The target is an NlpC/P60 domain-containing protein from Pseudomonadota: MGWNKFAAAAYARHNARASSHGICATYVRMAIRAGGIELPITHFAKDYGPVLIHAGFRPLKPGETPQTGDIVVIQPRPGGNPAGHIALFDGSTWYSDFRQRDMWGGPGYRQAKPSHVIYRMP

The starting antibody Fv, numbered sequentially along each chain, is: VH: QVQLVQSGAEVKKPGASVKVSCKASGYTFTDHETNWVRQAPGQGLEWMGWIDNGTGRSDYAQKVQGRVTMTADTSTSTAYMDLRSLRSDDTAVYYCARLGPDLFTSGLAVWGQGTTVTVSS VL: DIVMTQTPLSLSVTPGQPASISCKSSQSLLDFDGEYALYWYLQKPGQPPQLLIYEASNRASGVPDRFSGSGSGTDFTLKISRVEAEDVGIYYCMQDFDITGTFGQGTKVEIK

Computed backbone of the complex, before any changes:
């Protein structure tokens, strides 16, 4: 089994920019690739849940907290971009195409807290 | 009704600590964050930091990093800001605030009444 | 930290006349979902700040339609189409884009 959560997290941390350029899904997919898993491309970040499950990730159970290598997929907030959001946790910080303040990434998502699922490779 | 009620005024000496409370009501406390903003006499607003009330994760402004701790007590729906090693330039009104209250309003729309902290020798 | 620069720092306006306040950020405030993380607050004398505009152009609940926000990238403007006596106070722009939020210096609006 080729999953290396530390390599994925290191890639995400190294390649994240100071601000978003609208390519969160590409960056997270590349980080997961650096961890040893090739994911197919989807049109929107919001659609990665089934892709991650097919690759062997599982949703976190109630009460589990994020750990290195976990991936969050967040559905679009009302009034925002329909793509949704995706990010990877390095043990302390969430990364997409940028270094995020929190899992939500920005004030709009932070306020709306749209439905989301966190995934982990067992 | 979404409401934030803060603790009363404090007078402290340099080198002491102060802990300001912010009691929340009218919403599910653990689903939201609390921001802290201060304002020195005659000065502008200064964001100090925030805490995710549910997870306890926080970030602090660089100017107060190392001297501030923000906490949330989920059993009492109360956020706290503890500022240590006080200096005279920490004299200010301290506000707690949160986003919302509706799903679209991503700015600080709900504010506490403010807590005056005076640091003097 | 992202620096927020307001101009002017003080305005004296005849009632019924328009007012305009500029806010410039040291970097783009375009959020990942296509909105600007730029906010306007009014602090009336003796009161906590109140939110006027969120995400550059949206009026908060209860804010009169004489207030409007606009701008993009690094340049933002708050306009009051017809200033009223109750609009007196200090206006702040704020960014909530970065890990740390920052306010502009404030613009004091007075009635002359």
């Amino acid at each position: 089994m080729g999953w290396n959560k530390f390599a994925a997290a290191a890639y995400a941390r190294h390649n994240a920019r100071a601000s978003s350029h609208g390519i969160c899904a590409t960056y997270v997919r590349m980080a997961i690739r650096a961890g040893g898993i090739e994911l197919p491309i989807t049109h929107f970040a919001k659609d990665y849940g089934p892709v991650l499950i097919h690759a062997g990730f599982r949703p976190l159970k109630p009460g589990e907290t994020p750990q290195t290598g976990d991936i969050v997929v967040i559905q679009p907030r009302p009034g925002g971009n329909p793509a949704g959001h995706i990010a990877l946790f390095d043990g302390s910080t969430w990364y997409s195409d940028f270094r995020q303040r929190d899992m939500w990434g920005g004030p709009g998502y932070r306020q709306a807290k749209p439905s989301h699922v966190i995934y982990r490779m067992p | 009704q979404v409401q934030l009620v803060q603790s009363g005024a404090e007078v402290k000496k340099p080198g002491a600590s102060v802990k300001v409370s912010c009691k929340a009501s009218g919403y599910t406390f653990t689903d939201h964050e609390t921001n802290w903003v201060r304002q020195a006499p005659g000065q502008g607003l200064e964001w100090m930091g925030w805490i995710d009330n549910g997870t306890g994760r926080s970030d602090y402004a660089q100017k107060v990093q190392g001297r501030v701790t923000m906490t949330a007590d989920t059993s009492t729906s109360t956020a706290y800001m503890d500022l240590r090693s006080l200096r005279s330039d920490d004299t200010a009104v301290y506000y707690c605030a949160r986003l919302g209250p509706d799903l679209f309003t991503s700015g600080l729309a709900v504010w506490g009444q403010g807590t005056t902290v005076t640091v003097s020798s | 930290d992202i620096v927020m620069t307001q101009t002017p720092l003080s305005l004296s306006v005849t009632p019924g006349q328009p007012a305009s306040i500029s806010c410039k950020s040291s970097q783009s405030l375009l959020d990942f979902d296509g909105e600007y993380a730029l906010y306007w607050y009014l602090q009336k004398p003796g009161q906590p700040p109140q939110l006027l505009i969120y995400e550059a152009s949206n009026r908060a609940s209860g804010v009169p339609d004489r207030f409007s926000g606009s701008g993009s990238g690094t340049d933002f403007t708050l306009k009051i189409s017809r200033v009223e006596a109750e609009d007196v106070g200090i206006y702040y722009c704020m960014q909530d884009f970065d890990i740390t939020g920052t306010f502009g210096q404030g613009t004091k609006v007075e009635i002359k």

All structures are computed models, and all binding outcomes are predictions drawn from them rather than measurements.

Round 1 assesses VH Leu99Tyr, at a CDR-H3 leucine that rests against target Arg110 and Gln111. The variant is predicted to far outperform the starting design and becomes the baseline. Tyrosine keeps those contacts, reaches target Pro107 and hydrogen-bonds to Arg110, while VH Glu33 gains a salt bridge to target Lys113. A broad ring with a polar tip probably suits this helix better than leucine does.

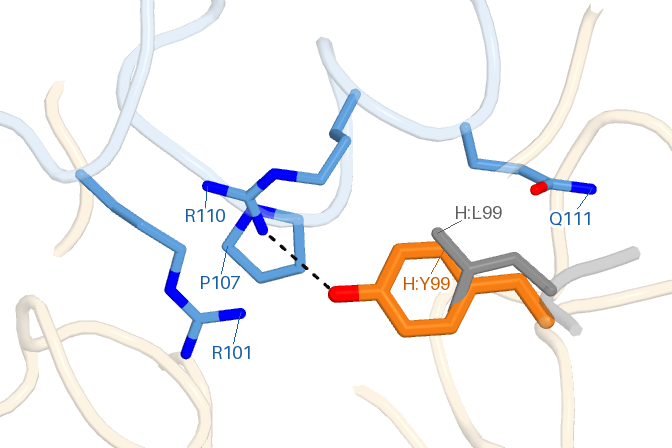
VH Leu99Tyr is shown with the old side chain gray, the new one orange, and target Arg101, Pro107, Arg110 and Gln111 blue. Each close-up shows one of several predicted models, with close polar atoms joined by dashes; the text goes by what most predictions agree on, which may be fewer bonds.

Round 2 pairs VH Leu103Gln with VL Ala37Ile, where the old residues contact target Ala112 and Pro107, respectively. With both applied, predicted binding goes down. Glutamine only grazes Ala112, and although isoleucine still meets Pro107, VL Tyr39 no longer does. Lost nonpolar packing at either site could be responsible.

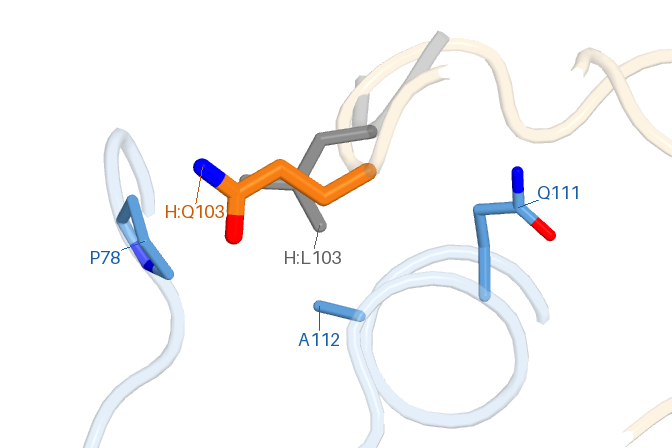
VH Leu103Gln is shown with target Pro78, Gln111 and Ala112.

Round 3 introduces VL Asp31Ser/Asp33Ile/Gly34Ile/Thr100Val. VL Asp33, in CDR-L1, forms a salt bridge with target Arg77 and hydrogen-bonds to Asn81, while the others make marginal contact. The set is expected to lower binding. The binder adopts a different pose in which no edited residue holds a steady contact. Removing the Asp33 charge is a plausible cause, though it is not isolated.

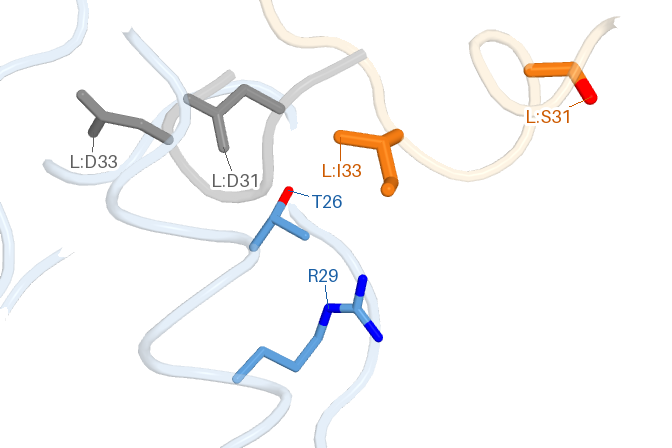
VL Asp31Ser/Asp33Ile is shown near target Thr26 and Arg29, with the old binder laid onto the new pose.

Round 4 tests VL Glu35Val/Gly101Ser, at residues that skim target Arg77 and Arg101, respectively. The variant is predicted to come out ahead and becomes the baseline. Valine stays peripheral, but the CDR-L3 serine hydrogen-bonds to target Arg101. Adding a hydroxyl where glycine has no side chain may explain the gain, although valine could contribute.

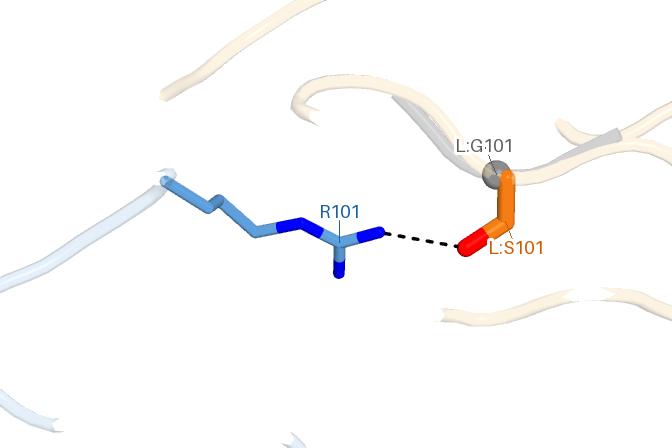
VL Gly101Ser is shown with target Arg101.

Round 5 assesses VH Thr105Ile, at a CDR-H3 residue whose backbone hydrogen-bonds to target Gln111. The modelled binder performs like the baseline, and the edit is not kept. The bond persists, presumably because a main-chain contact depends little on the side chain.

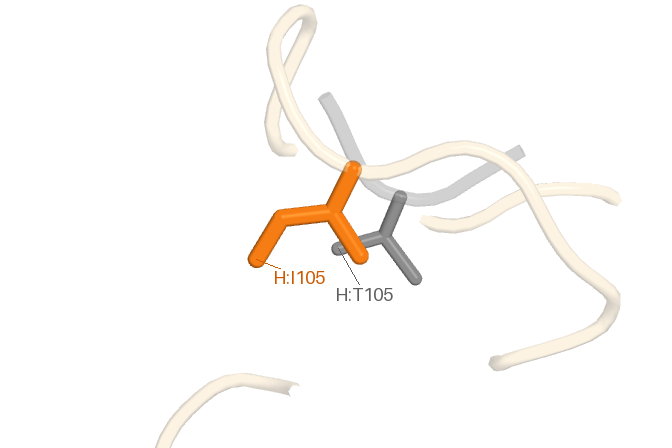
VH Thr105Ile is shown with no target residue close enough to draw.

Round 6 applies VH Leu103Tyr and VL Leu30His/Asp33Leu/Val35Ala. Of the old residues, only VL Asp33 is closely engaged, with target Arg77, Gly80, Asn81 and Tyr109. Computed binding goes down sharply. The pose changes, placing the new tyrosine against target Phe98 and Arg101 and leaving VL Leu33 without a steady partner. As in round 3, losing the aspartate may release CDR-L1.

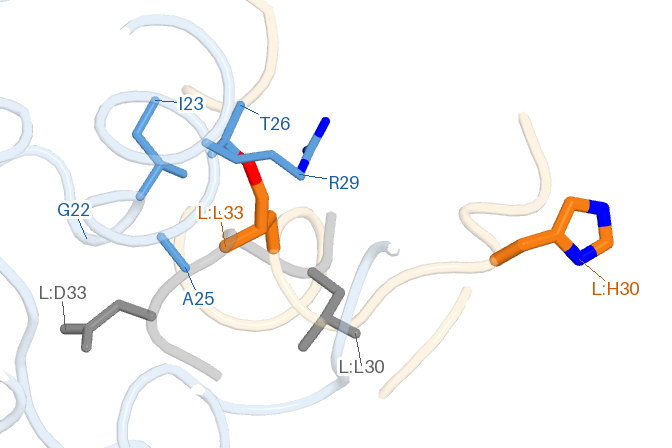
VL Leu30His/Asp33Leu is shown near target Ile23, Thr26 and Arg29, with the old binder laid onto the new pose.

Round 7 introduces VH Glu33Asp/Tyr99Phe/Pro101Glu/Ser106Gly, at residues that together face target Pro107, Arg110, Gln111 and Lys113. These edits are predicted to lower binding greatly. The complex cannot be modelled reliably, so contacts do not explain the result. Chemically, phenylalanine lacks the tyrosine hydroxyl, and replacing proline while adding glycine may loosen CDR-H3.

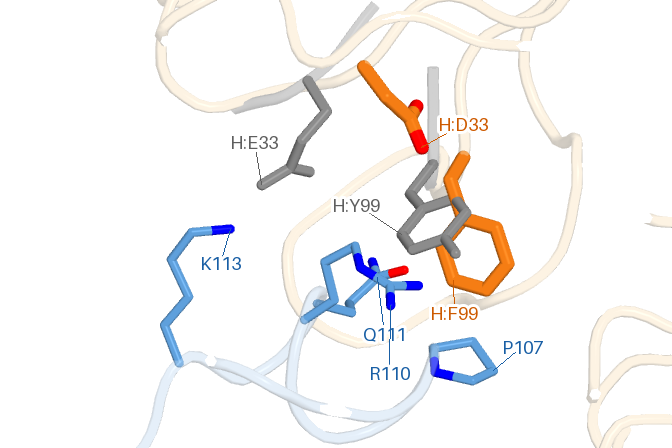
VH Glu33Asp/Tyr99Phe is shown with target Pro107, Arg110, Gln111 and Lys113.

Round 8 tests VH Tyr99Leu/Pro101Lys with VL Ile99Ser/Thr100Gln. VH Tyr99 covers the target helix, VL Ile99 lies along target Arg99 to Arg101, and the others touch only lightly. The variant is expected to come out far behind the baseline. Leucine retains only Gln111 on the helix, and CDR-L3 loses hydrogen bonds to target Arg101, so weakening at both patches probably contributes.

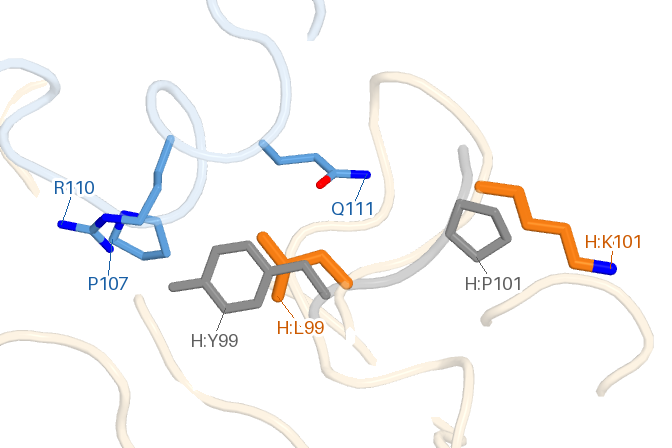
VH Tyr99Leu/Pro101Lys is shown with target Pro107, Arg110 and Gln111.

Round 9 assesses VH Thr105Arg with VL Phe32Leu. The threonine backbone bonds to target Gln111, and the phenylalanine sits among target His85, Phe98, Gly105 and Tyr109. The binder is predicted to underperform the baseline by a wide margin. In an altered pose, arginine bonds to the backbone of target His14 and Ala16, and leucine meets target Arg99. Either the bulky new charge or a poorer fit in the aromatic pocket could drive the shift.

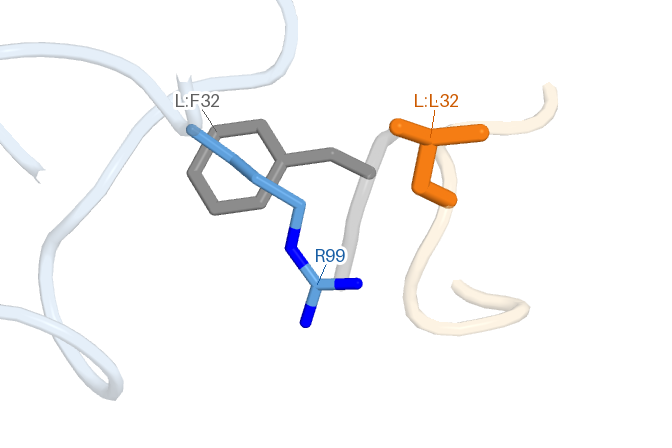
VL Phe32Leu is shown near target Arg99, with the old binder laid onto the new pose.

Round 10 applies VH Asp52Asn/Thr105Ile and VL Phe97His/Ile99Ser. VH Asp52 has no steady partner and VH Thr105 bonds to target Gln111. VL Phe97 contacts target Ser19 and Phe98, and VL Ile99 lines target Arg99 to Arg101. Predicted binding goes up, and this variant becomes the baseline. The backbone bonds at VH 105 and VL 99 survive, though CDR-L3 loses packing. VH Glu33 trades its salt bridge with target Lys113 for bridges with Arg101 and Arg110. That rearrangement may outweigh the lost packing, but no single edit can be credited.

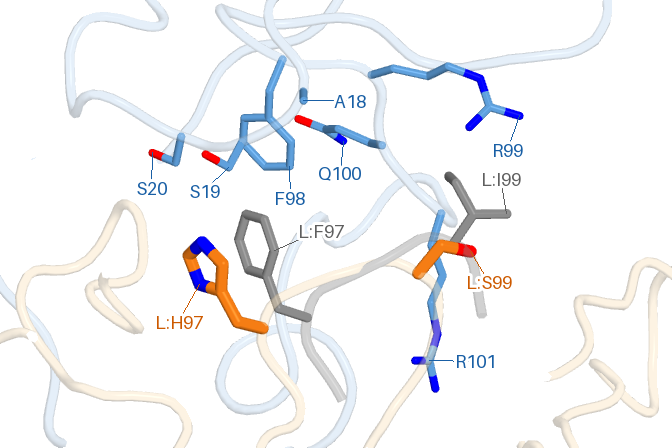
VL Phe97His/Ile99Ser is shown with target Ser19, Phe98, Arg99, Gln100 and Arg101.

Round 11 introduces VL Asp33Ile/Glu55Ala, replacing acids that each form a salt bridge with target Arg77. The pair is expected to lower binding severely. No dependable pose emerges, but neither replacement can balance the arginine's charge, which suggests that this pairing anchors VL.

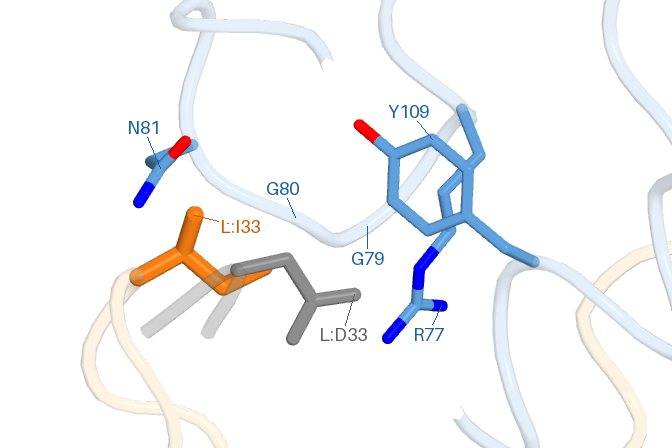
VL Asp33Ile is shown near target Arg77, Asn81 and Tyr109, with the variant laid onto the earlier pose.

Round 12 tests VH Glu33Trp/Tyr99Asn/Phe104Arg with VL Asp98Phe. The glutamate pairs with target Arg101 and Arg110, the tyrosine covers the helix, VH Phe104 meets target Pro78, and the aspartate is peripheral. The prediction places the variant far behind the baseline. Tryptophan lies against target Arg110, asparagine bonds to Gln111, arginine moves to Pro107, and the new phenylalanine meets Ser19. These contacts apparently cannot replace the lost salt bridges and ring packing.

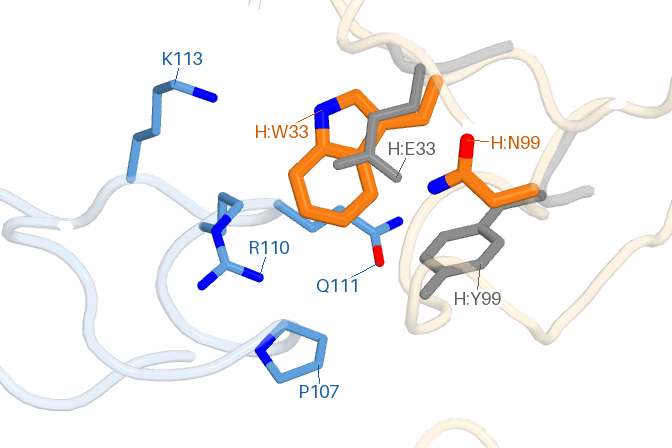
VH Glu33Trp/Tyr99Asn is shown near target Pro107, Arg110, Gln111 and Lys113, with the old binder laid onto the new pose.

Round 13 assesses VH Tyr99Glu with VL Thr100Gln. The tyrosine spans target Pro107, Arg110 and Gln111, whereas the threonine has no stable contact. The modelled binder greatly underperforms the baseline. Glutamine stays unengaged, and glutamate merely brushes the helix without pairing with Arg110. The site therefore seems to need the ring's bulk more than a complementary charge.

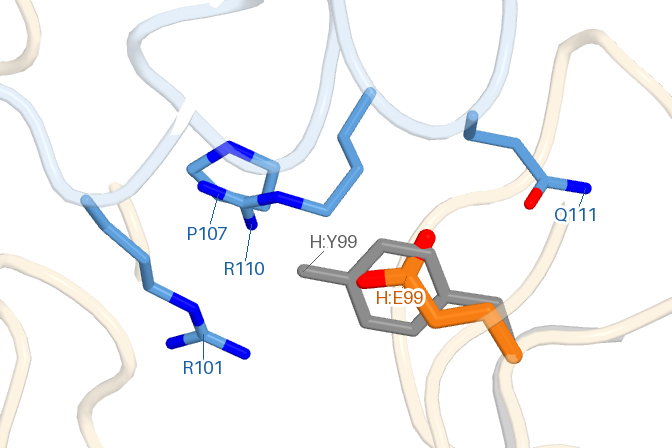
VH Tyr99Glu is shown with target Arg101, Pro107, Arg110 and Gln111.

Round 14 applies VH Ile105Thr, at the backbone contact with target Gln111, and VL Phe32Asn, in the pocket of target His85, Phe98, Gly105 and Tyr109. Predicted binding stays roughly flat, and the baseline is unchanged. Threonine keeps the backbone bond. Asparagine touches the same pocket residues and hydrogen-bonds to target His85 and the backbone of Trp104 and Gly106. These bonds, unavailable to the leucine side chain in round 9, may compensate for the missing ring.

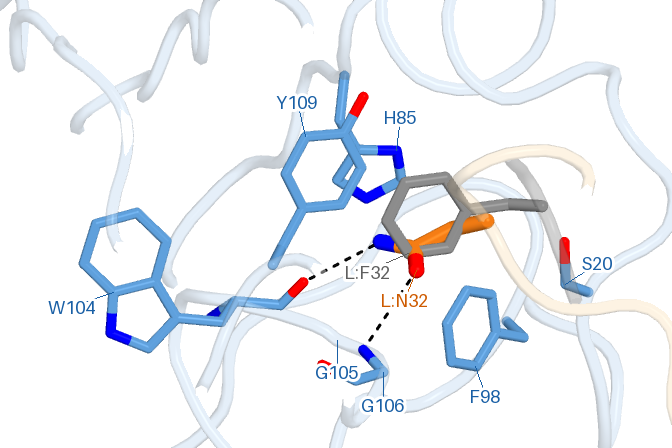
VL Phe32Asn is shown with target His85, Phe98, Trp104, Gly105, Gly106 and Tyr109.

Round 15 introduces VL Tyr39His, at a CDR-L1 residue in only slight contact with target Pro107. The edit is predicted to lower binding steeply. Histidine makes no lasting contact, VH Tyr99 loses its hold on target Arg110, and VH Ile105 loses its bond to target Gln111. The larger VL tyrosine likely acts indirectly, supporting CDR-H3 against the helix.

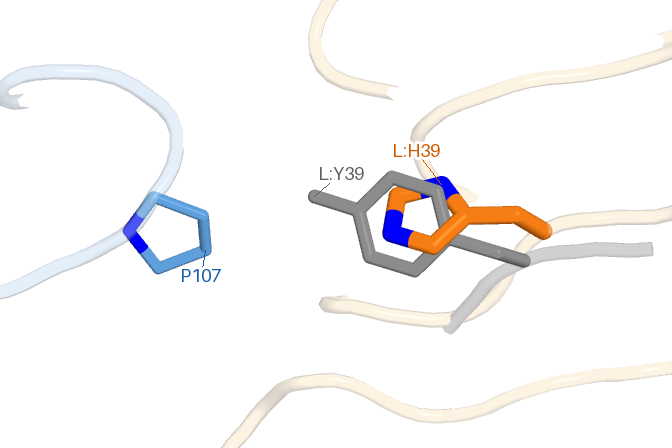
VL Tyr39His is shown with target Pro107.

Round 16 tests VH Glu33Asp, shortening the CDR-H1 acid that bridges target Arg101 and Arg110. The variant is expected to come out level with the baseline and is not kept. Aspartate retains the Arg101 bridge and remains near the like-charged target Asp102, suggesting that the Arg110 bridge is dispensable.

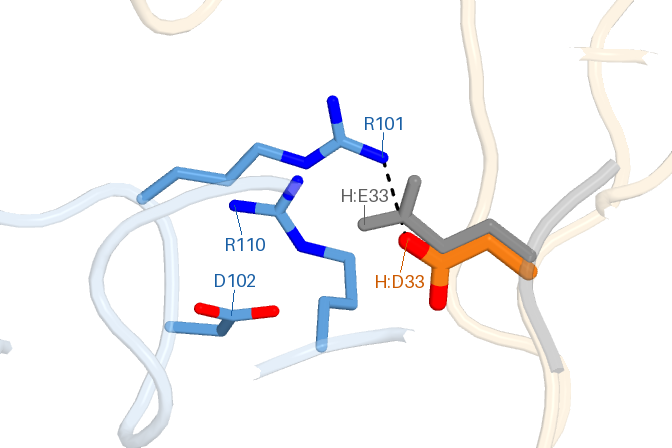
VH Glu33Asp is shown with target Arg101, Asp102 and Arg110.

The best design is the round 10 variant, which carries VH Asp52Asn/Leu99Tyr/Thr105Ile and VL Glu35Val/Phe97His/Ile99Ser/Gly101Ser. Its interface is modelled with confidence, and it is predicted to bind far better than the starting design. Its sequence is: VH: QVQLVQSGAEVKKPGASVKVSCKASGYTFTDHETNWVRQAPGQGLEWMGWINNGTGRSDYAQKVQGRVTMTADTSTSTAYMDLRSLRSDDTAVYYCARYGPDLFISGLAVWGQGTTVTVSS VL: DIVMTQTPLSLSVTPGQPASISCKSSQSLLDFDGVYALYWYLQKPGQPPQLLIYEASNRASGVPDRFSGSGSGTDFTLKISRVEAEDVGIYYCMQDHDSTSTFGQGTKVEIK

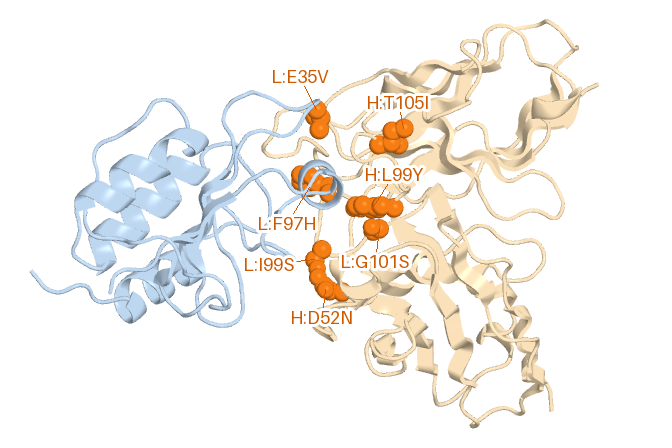
The final complex is shown with the target pale blue, the binder pale orange and side chains that differ from the start as orange spheres.

Overall, the predictions favor a binder that covers the target's Pro107 to Gln111 helix with tyrosine at VH 99, apparently supported by VL Tyr39. They also favor acids facing the target's arginines: VL Asp33 and Glu55 at target Arg77, and VL Asp96 plus either acid at VH 33 at target Arg101. Serine at VL 101 may help. VL 32 accepts phenylalanine or a hydrogen-bonding asparagine, and VH 105, which bonds through its backbone, accepts threonine or isoleucine. The predictions disfavor histidine at VL 39 and smaller, nonaromatic residues at VH 99. On the evidence of combined edits only, they also disfavor hydrophobic replacements for the acids facing target Arg77, and arginine at VH 105 together with leucine at VL 32.